Nanobody variants against a Rhodobacterales 5'-methylthioadenosine phosphorylase

A surface that mixes hydrophobic side chains with amides and charges poses a double problem: a binder has to cover the nonpolar parts without burying polar groups that have no partner. The largely helical site on this target, 5'-methylthioadenosine phosphorylase from Rhodobacterales, was such a surface. All structures and binding outcomes described here were predicted by computer, and none was measured.

Target sequence: MYRTILAAALCVATTAPAFAEAFMMGTGRWTCERARAAFVTQNISDQGQVAGWILGYWSHASIGQPTAFLDKMQEVGGGKIVEITLAECQKNPNAMLFQVTEAIVQNSLKESEEGAAEGATEGEASE

Starting nanobody: QVQLVESGGGLVQPGGSLRLSCAASGRTFSSFDSYIMAWFRQAPGQGLEAVATILQSGGLTYYADSVKGRFTISRDNSKNTLYLQMNSLRAEDTAVYYCAAREFLKSTDYYWGQGTLVTVSS

A model of the two together, with the target as the first chain:
Amino acid sequence: MYRTILAAALCVATTAPAFAEAFMMGTGRWTCERARAAFVTQNISDQGQVAGWILGYWSHASIGQPTAFLDKMQEVGGGKIVEITLAECQKNPNAMLFQVTEAIVQNSLKESEEGAAEGATEGEASE
Amino acid sequence: QVQLVESGGGLVQPGGSLRLSCAASGRTFSSFDSYIMAWFRQAPGQGLEAVATILQSGGLTYYADSVKGRFTISRDNSKNTLYLQMNSLRAEDTAVYYCAAREFLKSTDYYWGQGTLVTVSS
Repeated sequence: MYRTILAAALCVATTAPAFAEAFMMGTGRWTCERARAAFVTQNISDQGQVAGWILGYWSHASIGQPTAFLDKMQEVGGGKIVEITLAECQKNPNAMLFQVTEAIVQNSLKESEEGAAEGATEGEASE
Repeated sequence: QVQLVESGGGLVQPGGSLRLSCAASGRTFSSFDSYIMAWFRQAPGQGLEAVATILQSGGLTYYADSVKGRFTISRDNSKNTLYLQMNSLRAEDTAVYYCAAREFLKSTDYYWGQGTLVTVSS
């Protein structure tokens, strides 16, 4: 299920983030290759900064979202969210961490909205 | 407290293979799949070197350049066991190999095994 979400994130747009005017700080501006290096060299501090940045981004993205989205985040869990992000980073070493993270968040939001819309359509159609 | 016990070290000729195992246990060991697992090694007179890392699910692995393509880290979460398959061994692989475990998102400290010696020599 969440592997399908990760596969959909293969459509990650690496060139135009949702907040081109925003200030991206910390490890979100690291390349995926730099983020991977923390795990290659066992730099625990860098690993923590990478993971914390990803999870902080998701925490902010959850603000104001429907309960269904929040339940999905809780079901997946923080450790898995970080693993999914790093897996996508491995496919896109020149992308920045924030670009990969944003793409996964946006894809998850789209899937949540489509699920709600399909449920409503299914209810109408089953009449 | 997490307990880590390595096995499988020994003497092997260059070009040979060894498989290291690390059994994890402990009263406070809540779930093996909440831990990042790694192998480190320390050659005589050298510092500690990270060799390979495997994330909690087993789906992502990372290797030092010196071992990439020759070593394979893996884990079996149902047996609470970490492995290191070492192929095409070279003299420079001679070291004490340590199993390490760190609870992801909860700790910055590793639990360490006591180490197992691998000697690659003619």

Each round made one or more swaps in the parent sequence, meaning the best design up to that point, and was judged against it. Residues were numbered sequentially along each chain, without an antibody numbering scheme.

1. The swap F104S in CDR3 came out far behind the starting design in the prediction. The phenylalanine ring had rested against target A51 and V82, and with serine the nanobody could not be placed reliably on the target. A short, polar side chain was probably unable to cover this nonpolar patch.

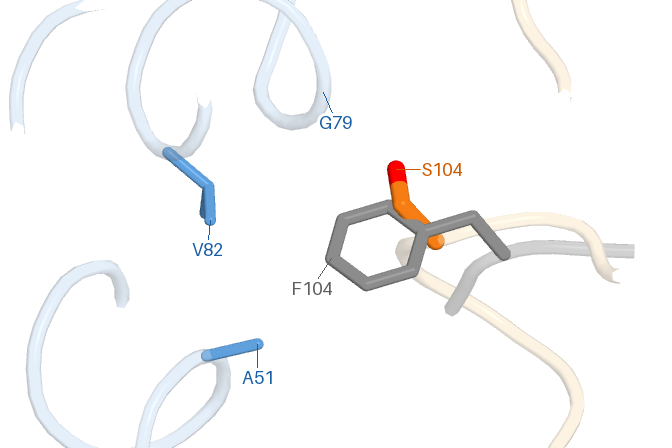
F104S beside target A51, G79 and V82, with the old side chain in gray, the new one in orange and target residues in blue. Each close-up shows one of several predicted models, with close polar atoms joined by dashes; the text follows the consensus of the predictions, so the two can differ.

2. R102L, also in CDR3, was predicted to be strongly deleterious. The arginine had lain against target I44 while hydrogen bonding to target Q47, and the variant gave no dependable model of the complex. Leucine offers nonpolar surface but lacks arginine's reach and polar tip, which suggested that hydrophobicity alone was insufficient here.

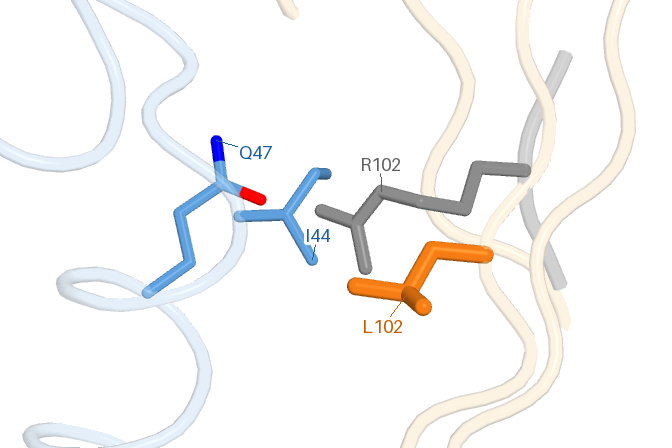
R102L with target I44 and Q47.

3. With F32L in CDR1, the modelled interaction got stronger. Neither phenylalanine nor leucine kept up a consistent contact with the target, so the contacts did not explain the gain. The swap was carried forward into the parent sequence.

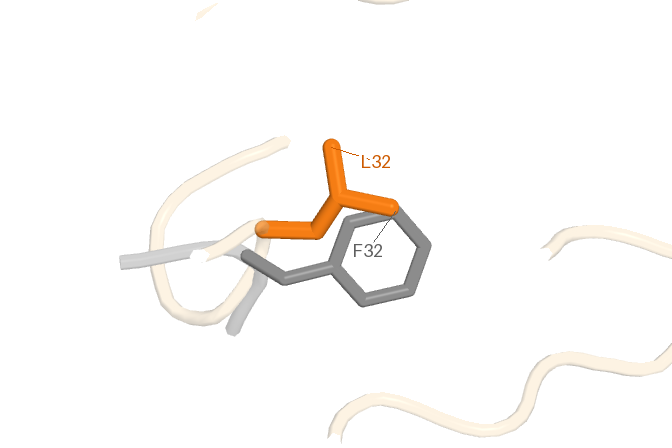
F32L, with no target residue near enough to be drawn.

4. A38Y in CDR1 underperformed by a wide margin in silico. The alanine had only grazed target Q42, a loop residue also met by binder F40, A50, T53 and Y110. No convincing complex emerged with tyrosine, plausibly because its ring did not fit into such crowded surroundings.

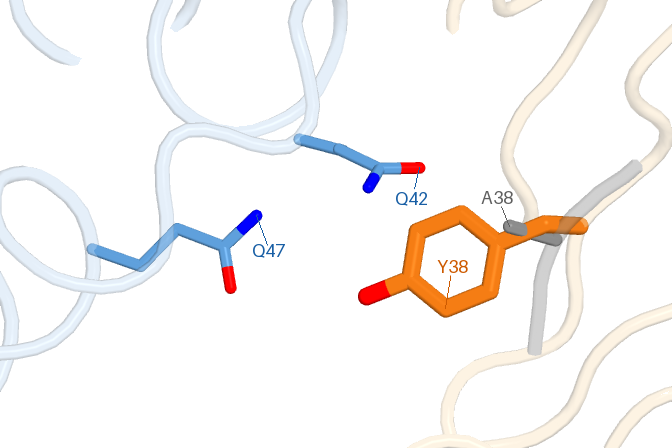
A38Y near target Q42 and Q47.

5. This round combined S57F and Y62W in CDR2, and the modelled interaction became much weaker. Binder S57 had hydrogen bonded to target E83 through its backbone and its hydroxyl, while binder Y62 had leaned on target R36, F39 and V40. Both swaps added bulk and removed a hydroxyl. The variant's position on the target was uncertain, and this round alone could not apportion the loss.

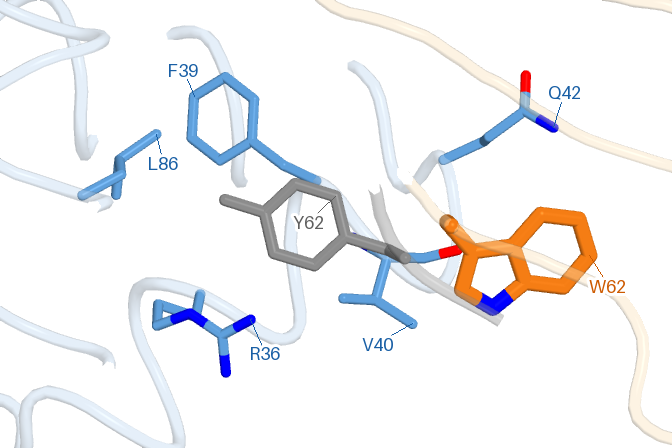
Y62W among target R36, F39, V40, Q42 and L86.

6. L60V in CDR2 together with R102V in CDR3 fell far behind the parent sequence in the prediction. The leucine had covered target L86 and A87, and the arginine had spanned target I44 and Q47. Valine is shorter than either and may have failed to reach those partners, but there was no trustworthy bound structure in which to check, and the two effects were not separated.

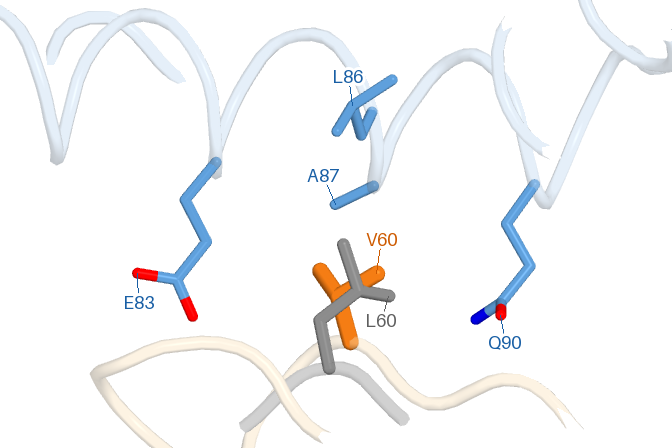
L60V alongside target E83, L86, A87 and Q90.

7. Y62W on its own was predicted to be highly deleterious. Tyrosine had fitted against target R36, F39 and V40, whereas tryptophan left the binding mode unresolved. Aromatic character was evidently not enough, and the larger ring system probably had the wrong shape for the spot. This swap could have accounted for the loss in round 5, leaving the effect of S57F unknown.

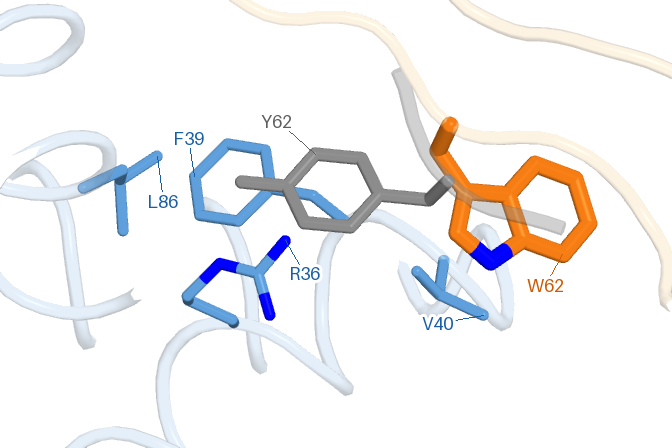
Y62W with target R36, F39, V40 and L86.

8. A variant carrying S57A in CDR2 and Y110D in CDR3 greatly underperformed in silico. Alanine removed the hydroxyl that had bonded to target E83. Aspartate replaced a tyrosine that had hydrogen bonded to target Q42 and rested on target I44, a hydrophobic neighbour ill suited to a carboxylate. No reliable complex was obtained, and either swap could have been responsible.

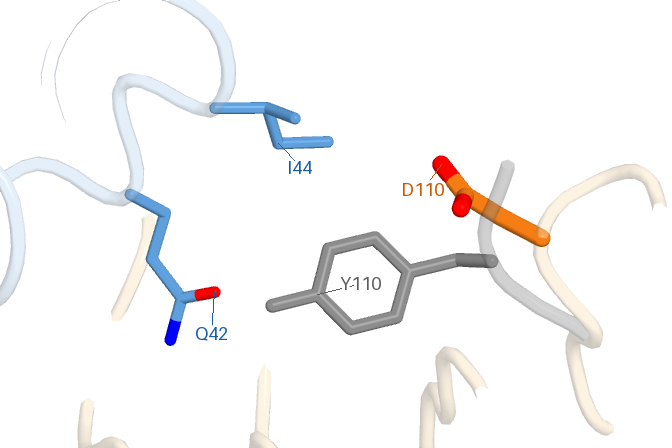
Y110D, overlaid on the earlier design's pose, with target Q42 and I44.

9. Q56G in CDR2 and T108Q in CDR3 together came out ahead in the prediction. Binder Q56 had pressed against target E83, which glycine only brushed, and binder L55 also lost its contact with that glutamate. Meanwhile, binder S57 gained a hydrogen bond to target K80, and the backbone of binder G58 gained one to target E83. Binder Q108 lay against target I44, as the threonine had. Glycine's flexibility may have let CDR2 settle into a better polar arrangement, although neither swap was tested alone. Both joined F32L in the parent sequence.

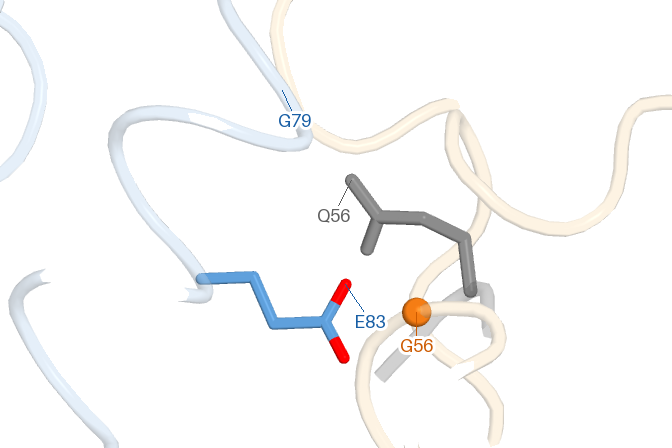
Q56G next to target G79 and E83.

10. The modelled interaction got far weaker with L60T in CDR2 and F104M in CDR3. Threonine made a backbone hydrogen bond to target E83 but gave up leucine's packing against target L86 and A87. Binder F104 had touched target F39 and V82 in this parent sequence, and methionine kept V82 while exchanging F39 for target G79. The backbone bond from binder G58 to target E83 passed to binder G59, and binder L55 returned to that glutamate. Lost hydrophobic cover at one or both positions probably outweighed the new contacts.

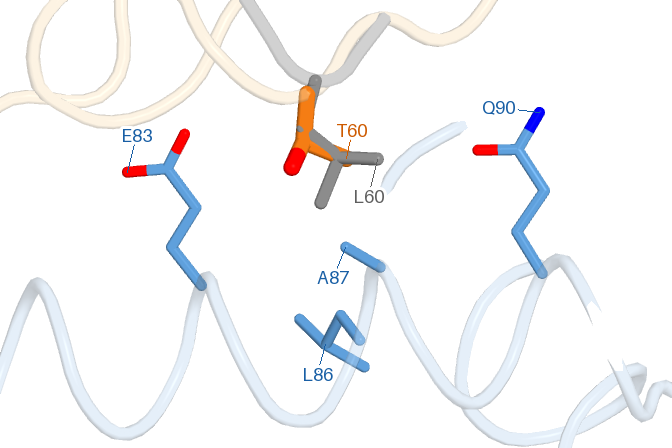
L60T with target E83, L86, A87 and Q90.

11. Pairing G56A in CDR2 with L105W in CDR3 gave a variant that underperformed in silico. Binder L105 had nestled against target L55, G78 and G79, and tryptophan retained only target L55. Alanine formed a backbone hydrogen bond to target E83, while binder L55 and Y110 gained packing on target E83 and Q42, respectively. However, the bonds from binder S57 to target K80 and from binder G58 to target E83 disappeared. The cost may have come from the rearranged CDR2, a poorer fit over the target's glycines, or both.

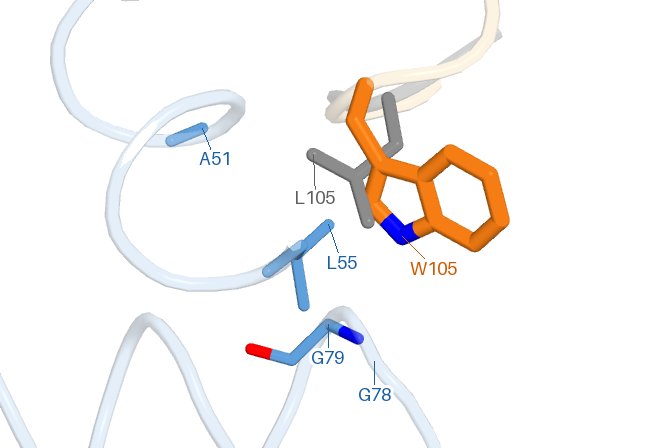
L105W beside target A51, L55, G78 and G79.

12. I36G in CDR1 finished a long way behind in the prediction. The isoleucine had packed against target F39, and glycine made no lasting contact. Other loops were affected too, as binder S57 lost its bond to target K80 and binder L105 lost contact with target L55. The isoleucine therefore seemed both to cover the target's ring and to support the neighbouring loops.

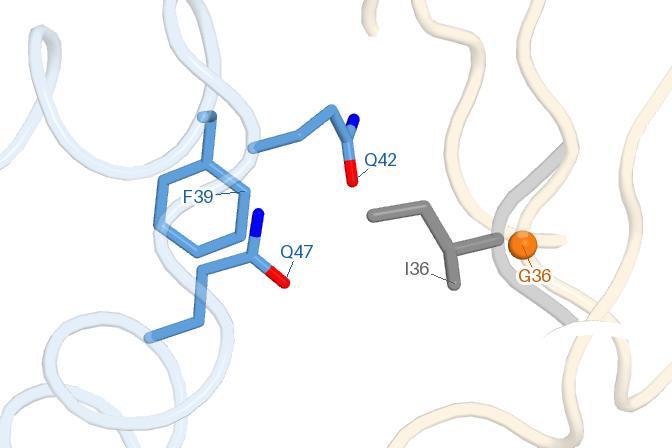
I36G near target F39, Q42 and Q47.

13. A38N in CDR1 was predicted to be very deleterious. Asparagine hydrogen bonded to target Q42, which alanine had scarcely reached, but binder L105 came away from target L55 and G78. Taken with A38Y, this suggested that the position had little room for a larger side chain, even one that found a polar partner.

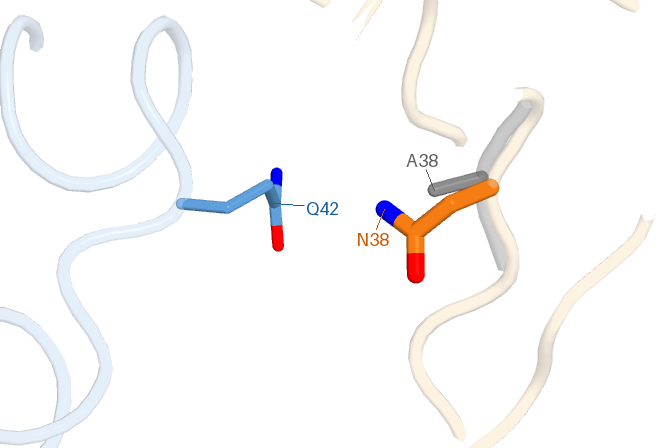
A38N with target Q42.

14. The CDR3 swaps R102L and Y110F greatly weakened the modelled interaction. Both original residues had contacted target I44, with the arginine also bonding to target Q47 and the tyrosine to target Q42. The replacements lacked those polar groups, and no well-defined complex was found. R102L alone had already caused a large loss in round 2, so the value of the tyrosine hydroxyl remained unknown.

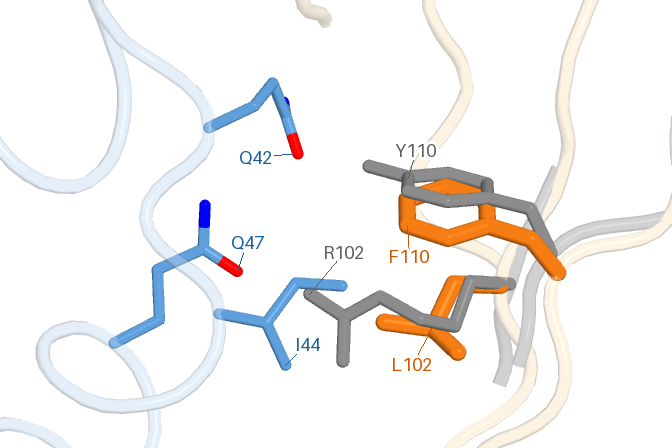
Y110F and R102L, overlaid on the earlier design's pose, with target Q42, I44 and Q47.

15. T53N in CDR2 came out behind the parent sequence in the prediction. Like threonine, asparagine hydrogen bonded to the backbone of target F39 and to target Q42, so the contacts did not account for the difference. Threonine's compact, branched shape may have held the same bonds in better geometry.

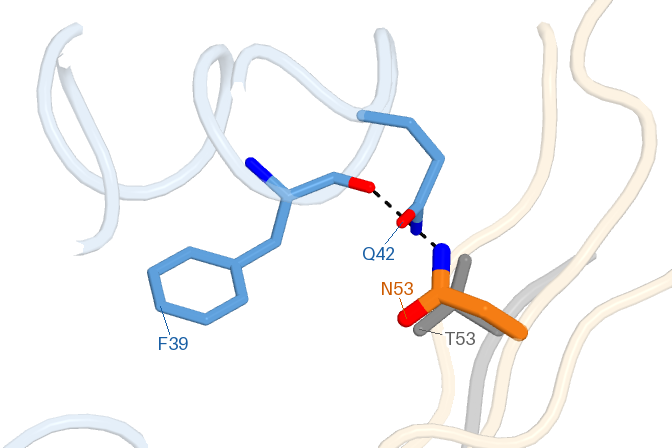
T53N beside target F39 and Q42.

16. G56T in CDR2 with L105K in CDR3 underperformed heavily in silico. The glycine had only skimmed target E83, the leucine had covered target L55, G78 and G79, and the variant could not be positioned with confidence. Threonine may have restricted the CDR2 backbone, and lysine may have brought a charge onto a nonpolar patch, but their contributions could not be separated.

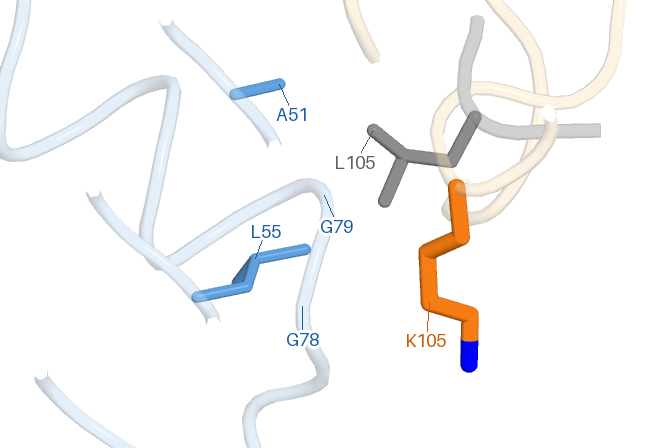
L105K with target A51, L55, G78 and G79.

The best design overall came from round 9. It carried F32L, Q56G and T108Q, had a confidently modelled interface, and came out far ahead of the starting nanobody in the prediction.

Final nanobody: QVQLVESGGGLVQPGGSLRLSCAASGRTFSSLDSYIMAWFRQAPGQGLEAVATILGSGGLTYYADSVKGRFTISRDNSKNTLYLQMNSLRAEDTAVYYCAAREFLKSQDYYWGQGTLVTVSS

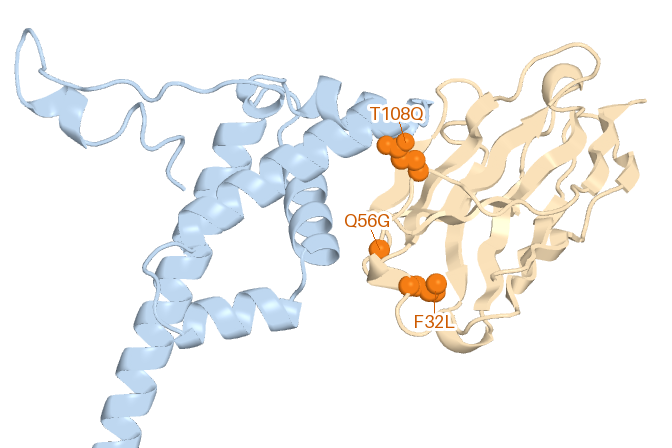
The whole final complex, with the target in pale blue, the binder in pale orange and side chains that differ from the start as orange spheres.

For this target, the predictions favored closely fitted hydrophobic side chains over the helices. Binder I36 covered target F39, binder F104 covered target F39 and V82, and binder Y62 lay across target R36, F39 and V40. Single swaps supported a branched aliphatic residue at 36, a large nonpolar ring at 104, and tyrosine over tryptophan at 62. Leucine was also preferred at binder 60, against target L86 and A87, and at binder 105, against target L55, G78 and G79, though that evidence came only from paired swaps.

Around target Q42, I44 and Q47, the predictions favored side chains that combined a good fit with hydrogen bonding: a long arginine at binder 102, a compact threonine at 53 and, less certainly, tyrosine at 110, with a small alanine at 38. Near target K80 and E83, the preferred CDR2 had glycine at 56 and bonded through S57 and the backbone of G58. That glycine was favored jointly with binder Q108, while binder L32 helped without any steady target contact.

The changes to avoid, as far as the predictions showed, were added bulk at binder 38 or 62, loss of nonpolar surface at 36 or 104, and a purely aliphatic residue at 102. Variants that gained a hydrogen bond while giving up hydrophobic packing on the target's nonpolar patches consistently came out behind in the prediction.